# Designing a Minibinder against a DUF3088 Domain-Containing Protein

## The target and its site

The target was a DUF3088 domain-containing protein from the PVC group of bacteria; the sequence below may be one domain of it.

Target sequence: MAARDQLFLLPPLFPDPRAGLGPYHCPECLQVEGLLAAFPFLRDRVEVRYVDFPRPRADVVALIGTENQSCPVLVFAGEPPAGFAAAGRAPSGRSFASGYAAIAAAFAAAHGTSLPHP

The site was built mainly from two loops. The first ran from Pro11 to Arg18 and combined prolines with Leu13, Phe14 and the positively charged Arg18. The second, from Asp52 to Pro56, offered an acidic side chain, Phe53, two prolines and exposed backbone. Tyr50, on a strand, lay beside them, and Leu21 and Pro23 extended the surface. It was therefore a largely nonpolar site with a few charges at its edges.

The parent was a 72-residue helical minibinder.

Starting binder sequence: NIPPMLSEEAYRRAEAMDDREEFLRYMEAKIARFLAEQERAGNPLGSRYYSDRSIRRMAESYWEEIQRRRRQ

Co-folded model of the target and the binder:
Amino acid sequence: MAARDQLFLLPPLFPDPRAGLGPYHCPECLQVEGLLAAFPFLRDRVEVRYVDFPRPRADVVALIGTENQSCPVLVFAGEPPAGFAAAGRAPSGRSFASGYAAIAAAFAAAHGTSLPHP
Amino acid sequence: NIPPMLSEEAYRRAEAMDDREEFLRYMEAKIARFLAEQERAGNPLGSRYYSDRSIRRMAESYWEEIQRRRRQ
Repeated sequence: MAARDQLFLLPPLFPDPRAGLGPYHCPECLQVEGLLAAFPFLRDRVEVRYVDFPRPRADVVALIGTENQSCPVLVFAGEPPAGFAAAGRAPSGRSFASGYAAIAAAFAAAHGTSLPHP
Repeated sequence: NIPPMLSEEAYRRAEAMDDREEFLRYMEAKIARFLAEQERAGNPLGSRYYSDRSIRRMAESYWEEIQRRRRQ
């Protein structure tokens, strides 16, 4: 059984005491949730993992290091898909797509979903 | 309606605590209660989005922010 790409998201409701009483969501994580809702088959193709807002985000750090722990982030199981040029490369050698736009492009290249309108 | 995870009153009471372990126990209990109430109401926030460690991590983030503010 082949490993799936891992999609790390913040929950749609989290506290951030430094910012206020909240509760808060991450707008880009909600944009990615919108793709999952529009293309439900993506949940069979990628492993969706929720991480807590406070840093360090240990499960992300373990894969791609402290400098790359912003969410949303898609960590590829192997090489980035053909036709996707915007992958980051972690010190571990893992490739990833950081942020909604990069993730949407990676999904389009790997799974045939739609691109963000320019 | 999803209520706030912590009321202003609960937060102010926690802000008055000086002992870290007492603070964490208080905050963890409040957060756990909120998540359990959401689960019973059919809104599975805890089971859908959070790991077993999430409650401790949230409580610690409140403690760290309160300590940061005390130093200013």

Its helix 4 lay along both loops, while helix 3 and the loop after it covered Pro11, Pro12 and Tyr50. Every structure and every binding outcome described here was computed, not measured, so each effect is a prediction.

## p.Arg48Glu + p.Ser51Asn + p.Arg57Lys

This variant changed helix 3, the following loop and helix 4 together, and its predicted binding was reduced. In the parent, binder Arg48 lightly touched target Tyr50, Ser51 had no lasting contact, and Arg57 hydrogen-bonded to the backbone of target Pro54, Arg55 and Pro56. The model did not place the variant reliably, so its new contacts could not be read. Loss of the Arg57 hydrogen bonds may have contributed, but the three mutations were not separated. The parent was kept.

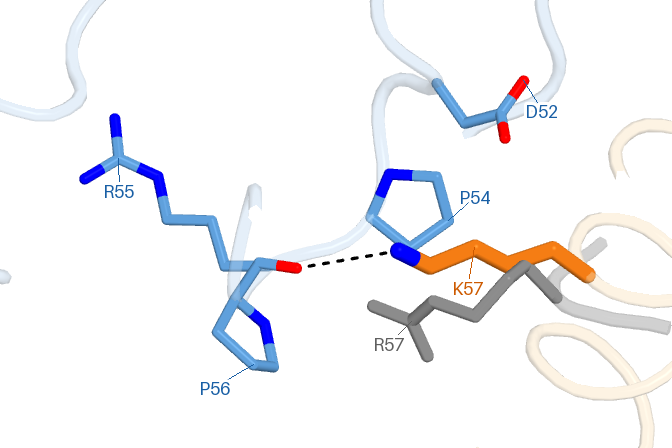
Binder p.Arg57Lys near target Asp52, Pro54, Arg55 and Pro56, with the old side chain in gray, the new one in orange and the target's residues in blue. The close-ups each come from a single predicted structure, whose polar contacts are dashed; the description keeps to bonds found in a majority of the models.

## p.Ser51His

With this single mutation in the loop after helix 3, predicted binding was improved. Ser51 had made no steady contact; His51 lightly touched target Tyr50. The larger, aromatic side chain probably reached a surface that serine could not. Arg57 lost its hydrogen bond to the backbone of target Arg55, a cost the gain apparently outweighed. His51 was carried forward into the new parent.

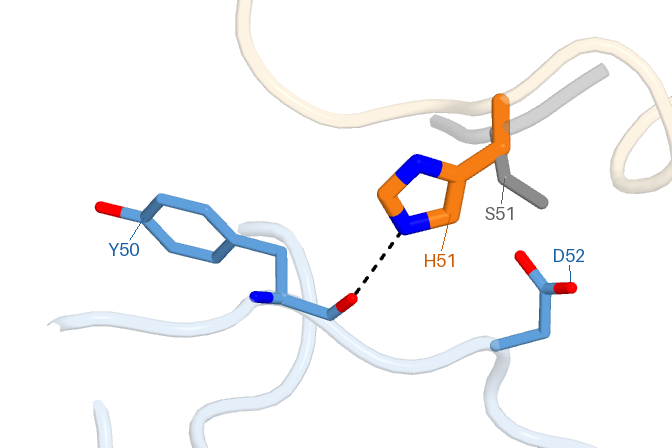
Binder p.Ser51His near target Tyr50 and Asp52.

## p.Tyr49Gln

The mutation, on helix 3, was predicted to be severely damaging. Tyr49 had rested against target Pro11, Pro12 and Tyr50; with Gln49, the model lost its confidence in how the binder sat. A likely reason is that glutamine is polar and lacks the aromatic ring that suited this proline and tyrosine surface. The parent stayed unchanged.

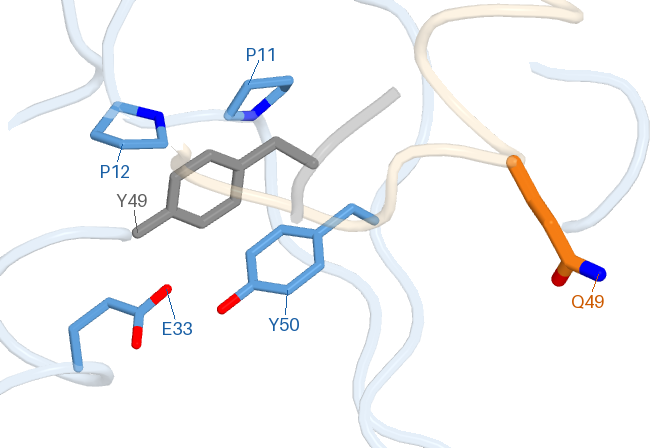
Binder p.Tyr49Gln, laid onto the parent's pose, near target Pro11, Pro12, Glu33 and Tyr50.

## p.Arg57Lys + p.Met58Ala + p.Tyr62Ala

These three helix 4 mutations together left predicted binding greatly reduced. In the parent, Arg57 lay against target Asp52 and hydrogen-bonded to the backbone of Pro54 and Pro56, Met58 covered Pro15, and Tyr62 covered Pro15 and Pro17. No dependable placement emerged for the variant. The two alanines removed much of the nonpolar surface facing the first loop, a plausible cause, though the share of each mutation is unknown. None was kept.

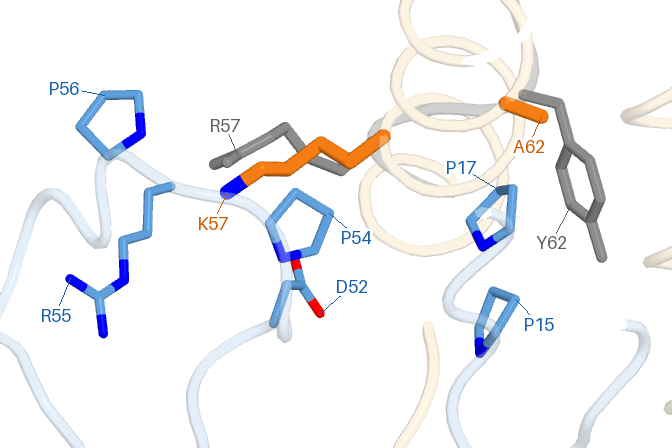
Binder p.Arg57Lys and p.Tyr62Ala near target Pro15, Pro17, Asp52, Pro54, Arg55 and Pro56.

## p.Arg48Lys + p.Arg57Lys + p.Arg69His

Here, too, predicted binding was strongly reduced. Arg48, on helix 3, sat near target Arg43, a like charge that lysine would not remove. On helix 4, Arg57 held the second loop as before, and Arg69 hydrogen-bonded to the backbone of target Pro17. The variant's pose was unreliable. Weakened hydrogen bonding at positions 57 and 69 is one possible explanation, but the combination cannot assign blame. The parent remained as it was.

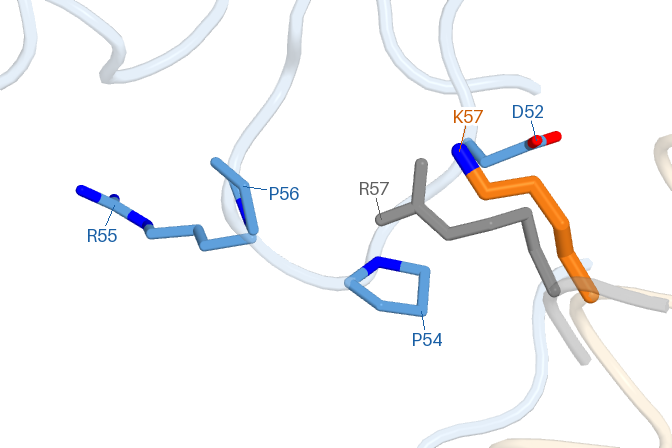
Binder p.Arg57Lys near target Asp52, Pro54, Arg55 and Pro56.

## p.Arg57Lys

Tested alone, this helix 4 mutation was predicted to be damaging. Lys57 still lay against target Asp52, but the hydrogen bonds to the backbone of Pro54 and Pro56 were gone. Positive charge alone was evidently not enough; arginine has more hydrogen-bonding groups than lysine, which probably mattered. A new salt bridge between binder Glu65 and target Arg18 did not make up the loss. Arg57 was retained.

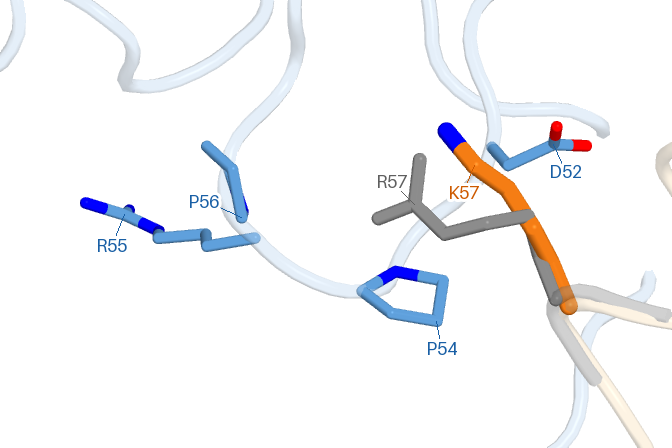
Binder p.Arg57Lys, as a single mutation, near target Asp52, Pro54, Arg55 and Pro56.

## p.Tyr62Leu

Replacing this helix 4 tyrosine gave a large reduction in predicted binding. Tyr62 had covered target Pro15 and Pro17, and the leucine variant had no trustworthy pose. Leucine is nonpolar but smaller and not aromatic, which suggests that grease alone could not replace the ring against these prolines. Tyr62 stayed in the parent.

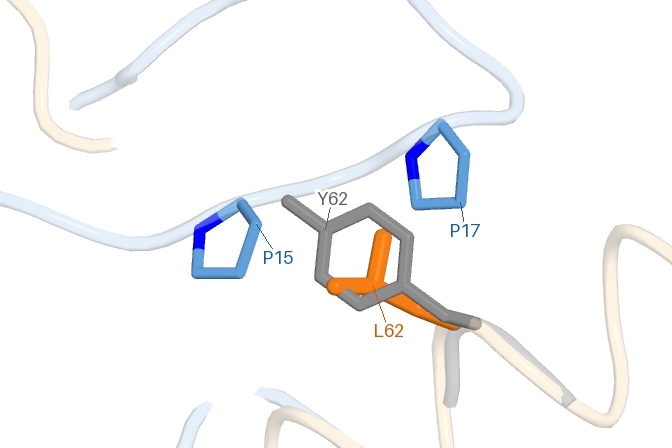
Binder p.Tyr62Leu near target Pro15 and Pro17.

## p.Lys30Asn + p.Ile55Val + p.Met58Tyr

Together, these mutations were predicted to be advantageous. Positions 30, on helix 2, and 55, on helix 4, touched nothing on the target before or after. Position 58, also on helix 4, changed greatly: Met58 had met only target Pro15, whereas Tyr58 contacted Phe14, Pro15, Asp52 and Pro54 and hydrogen-bonded to the backbone of Phe53. Tyrosine's ring and polar hydroxyl plausibly let it serve both loops. Nearby, Leu45 gained contact with Leu13, and Ser61 moved from Pro17 to Pro54. All three mutations entered the new parent.

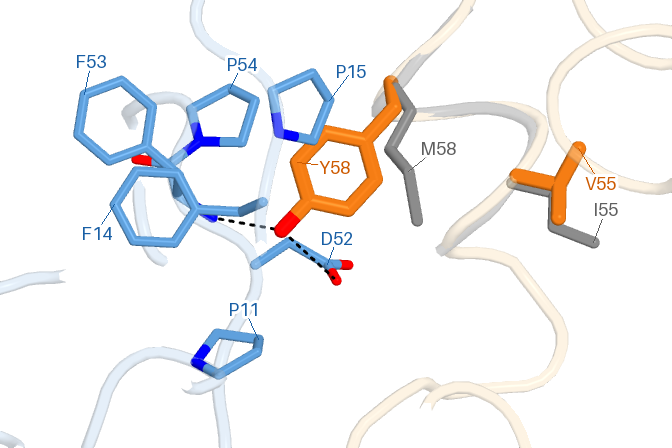
Binder p.Met58Tyr and p.Ile55Val near target Pro11, Phe14, Pro15, Asp52, Phe53 and Pro54.

## p.Leu6Tyr

In the N-terminal loop, this mutation was predicted to be damaging. Leu6 had only grazed target Leu21, while Tyr6 lay against Pro15. That looks like a gain, yet binder Tyr62 lost its own contact with Pro15. The bulkier residue probably competed for a surface already in use. The parent kept Leu6.

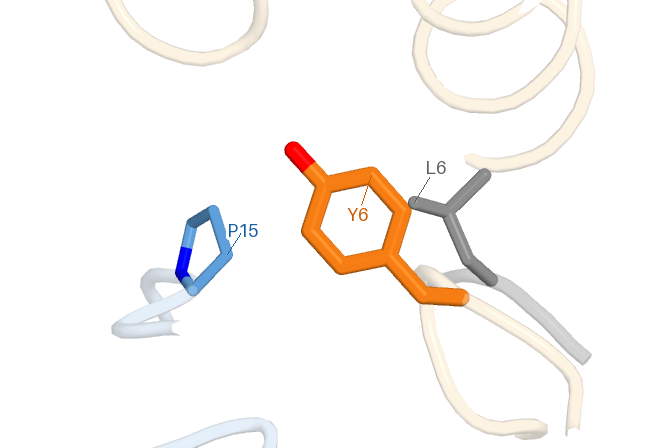
Binder p.Leu6Tyr near target Pro15.

## p.Ile2Thr + p.Ser7Asp + p.Asp18Glu

For this variant, with all three mutations in loops, predicted binding was reduced. Ile2 had rested on target Leu13, and the smaller, more polar Thr2 lost that contact. Positions 7 and 18 had no steady target contact in either version. The lost nonpolar contact is a possible reason, but the mutations were made together. None was carried forward.

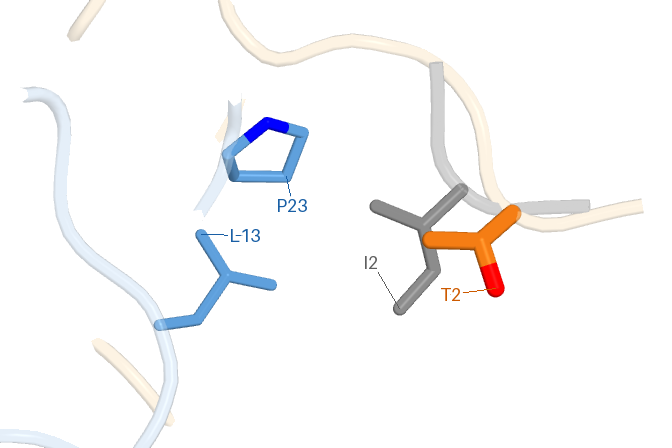
Binder p.Ile2Thr near target Leu13 and Pro23.

## p.Arg57Asp

Reversing the charge at this helix 4 position was predicted to be damaging. In the current parent, Arg57 lay against target Pro54; Asp57 instead came close to target Asp52. Two negative charges side by side probably repelled each other. Binder His51 shifted as well, giving up a hydrogen bond to the backbone of Tyr50 and forming one with Asp52, without rescuing the prediction. Arg57 was kept again.

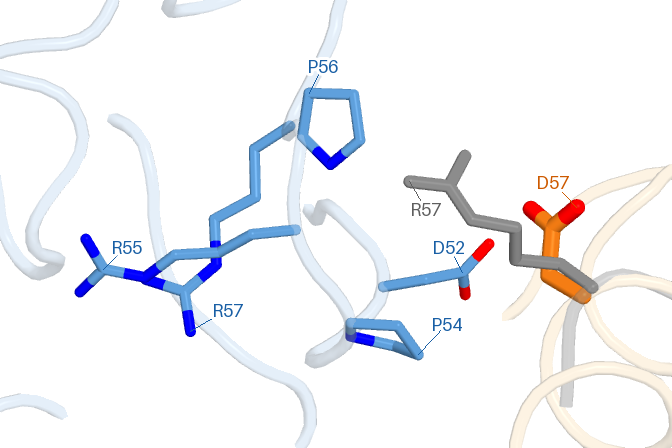
Binder p.Arg57Asp near target Asp52, Pro54, Arg55, Pro56 and the target's own Arg57.

## p.Tyr58Met

This variant returned helix 4 position 58 to its original residue, leaving Asn30 and Val55 in place, and predicted binding was reduced. Met58 touched only target Pro15, losing Phe14, Asp52, Pro54 and the hydrogen bond to the backbone of Phe53. Ser61 regained Pro17, which did not compensate. Because only position 58 changed, the result supports Tyr58 itself as a source of the earlier predicted gain. The parent kept the tyrosine.

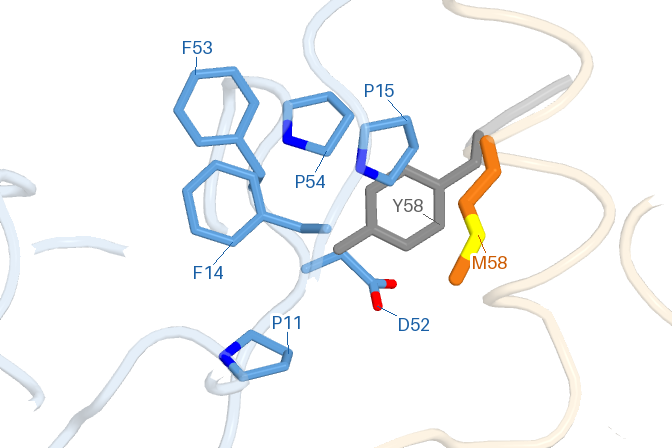
Binder p.Tyr58Met near target Pro11, Phe14, Pro15, Asp52, Phe53 and Pro54.

## p.Ile2Thr + p.Ser7Asp + p.Ile66Phe

Two loop mutations were tried again, now with one on helix 4, and predicted binding was improved. Thr2 kept only a light touch on target Leu13 and Pro23, and Glu8 lost its contact with Leu21. Neither Asp7 nor Phe66 contacted the target. The contacts therefore do not explain the gain. Since p.Ile2Thr and p.Ser7Asp had also appeared in a weaker variant, the difference lay in their partners: p.Ile66Phe here, p.Asp18Glu there. All three mutations joined the parent.

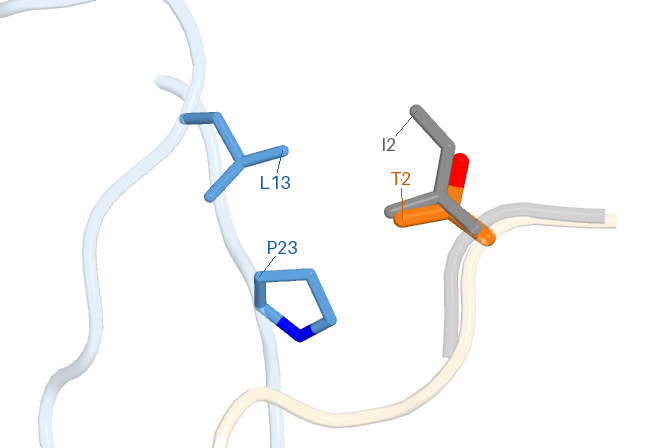
Binder p.Ile2Thr near target Leu13 and Pro23.

## p.His51Ser + p.Ser61Ala + p.Glu65Asp

This combination was predicted to be highly damaging. Ser51 lost the light touch on target Tyr50, keeping only one on Asp52. On helix 4, Ala61 contacted Pro17 rather than Pro54, and Asp65 kept Pro17 but lost Arg18, perhaps because aspartate is shorter than glutamate. Arg57 also exchanged its contacts with Pro54 and the backbone of Arg55 for a hydrogen bond to the backbone of Pro56. The separate contributions are unknown, and the parent was unchanged.

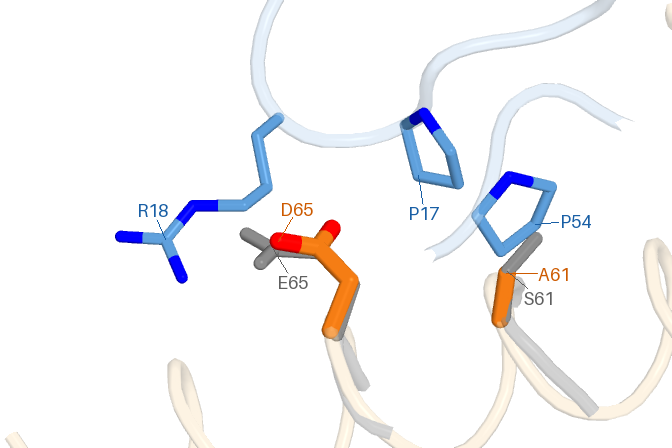
Binder p.Glu65Asp and p.Ser61Ala near target Pro17, Arg18 and Pro54.

## p.Met5Leu + p.Tyr58Phe + p.Ser61Glu

Predicted binding fell sharply with these mutations. Met5, in the N-terminal loop, had covered target Pro15; on helix 4, Tyr58 had bridged the two loops and Ser61 had met Pro54. No reliable pose was obtained. Phenylalanine keeps the ring but lacks the hydroxyl needed for Tyr58's hydrogen bond to the backbone of Phe53, a possible factor among three. The parent was retained.

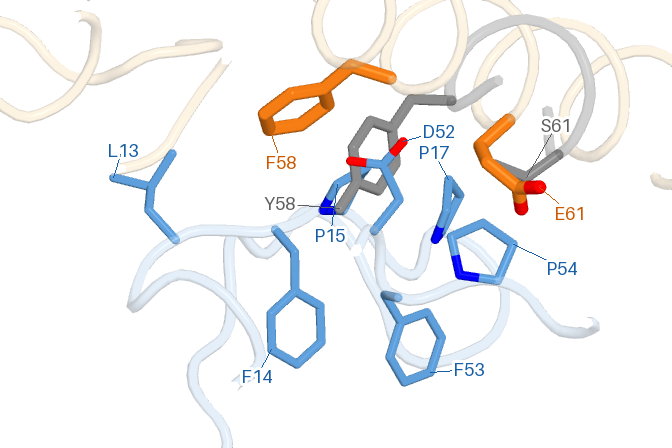
Binder p.Tyr58Phe and p.Ser61Glu near target Leu13, Phe14, Pro15, Pro17, Asp52, Phe53 and Pro54.

## p.Tyr49Leu

Although this helix 3 mutation was nonpolar, it was predicted to be severely damaging. Leu49 still contacted target Pro11, Pro12 and Tyr50, and neighboring residues even gained contacts: Leu45 with Pro12, Arg57 with the backbone of Pro56, and Glu65 with Arg18 through a salt bridge. The contact list does not account for the loss. Removal of the aromatic ring is a reasonable suspicion, no more. Tyr49 remained.

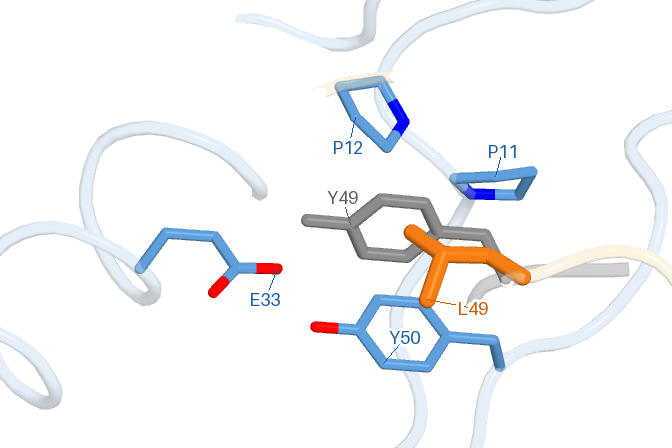
Binder p.Tyr49Leu near target Pro11, Pro12, Glu33 and Tyr50.

## p.Pro3Leu + p.Leu45Ser + p.Ser54Met

A large reduction in predicted binding followed from this set. Pro3, in the N-terminal loop, had lightly touched target Pro23; Leu45, on helix 3, had covered Leu13; and Ser54, on helix 4, had hydrogen-bonded to Asp52. The model could not settle the variant's pose. Polarity was swapped the wrong way at two positions, with serine facing a leucine and methionine facing an aspartate, which may explain the result. The parent was kept.

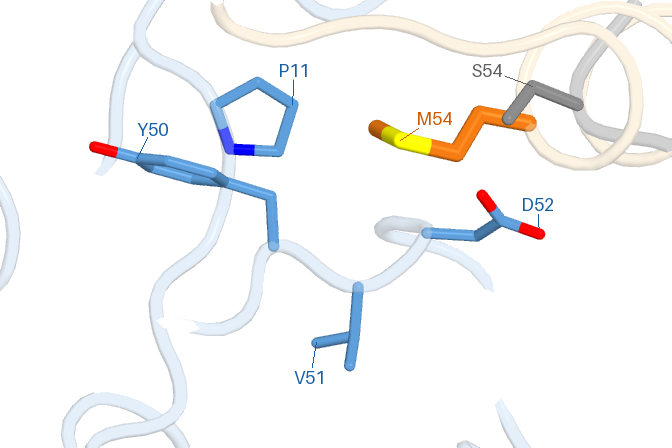
Binder p.Ser54Met near target Pro11, Tyr50, Val51 and Asp52.

## p.Arg48Met + p.Tyr62Leu + p.Arg69Asp

Predicted binding was again greatly reduced. Arg48 had lightly touched target Tyr50, Tyr62 had covered Pro15 and Pro17, and Arg69 had hydrogen-bonded to the backbone of Pro17. The variant had no dependable pose. The loss of Tyr62's ring probably contributed, since p.Tyr62Leu had been damaging alone; the other two effects remain unresolved. No mutation was adopted.

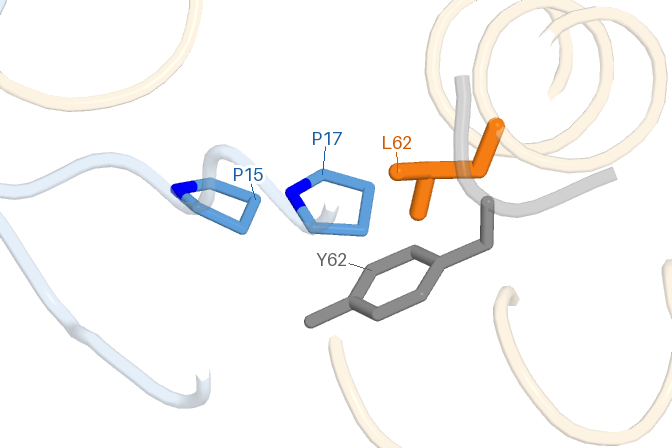
Binder p.Tyr62Leu, laid onto the parent's pose, near target Pro15 and Pro17.

## The final design

The best design was the parent that emerged from p.Ile2Thr + p.Ser7Asp + p.Ile66Phe. It also carried p.Ser51His, p.Lys30Asn, p.Ile55Val and p.Met58Tyr, and its predicted binding was greatly improved over the starting design.

Final binder sequence: NTPPMLDEEAYRRAEAMDDREEFLRYMEANIARFLAEQERAGNPLGSRYYHDRSVRRYAESYWEEFQRRRRQ

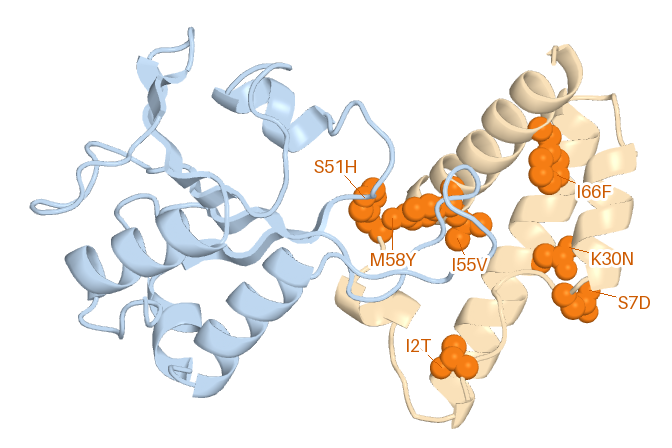
The whole final complex, with the target in pale blue, the binder in pale orange and the side chains that differ from the start as orange spheres.

## What this target wants from a binder

The predictions favored an aromatic face set against the two proline-rich loops. Tyrosine was the best residue tried at binder positions 49, 58 and 62. At 49, both glutamine and leucine were damaging; at 62, leucine was damaging alone. At 58, tyrosine outperformed methionine in a direct comparison, while phenylalanine was tried only alongside other mutations.

Position 57 called for arginine, near target Asp52 and the backbone of the second loop. Lysine kept the charge but lost hydrogen bonds, and aspartate brought like charges together; each was damaging alone. Histidine at 51 was favored over the original serine, and a later return to serine, made with other changes, did poorly.

Other positions carry softer lessons. The final model used Met5 and Leu45 against nonpolar target residues, Ser54 to hydrogen-bond to Asp52, Glu65 beside Arg18, and Arg69 to reach the backbone of Pro17. Replacements there failed only in combinations, so keeping these residues is prudent rather than proven. Thr2, Asp7 and Phe66 were favorable as a set, for reasons the contacts do not show.

What to avoid, then, is trading the key tyrosines for smaller or non-aromatic residues, placing negative charge beside Asp52, and crowding Pro15 with a new bulky group that displaces Tyr62. Nor should contacts be judged by number alone: p.Tyr49Leu kept its contacts and p.Leu6Tyr gained one, yet both were predicted to bind less well.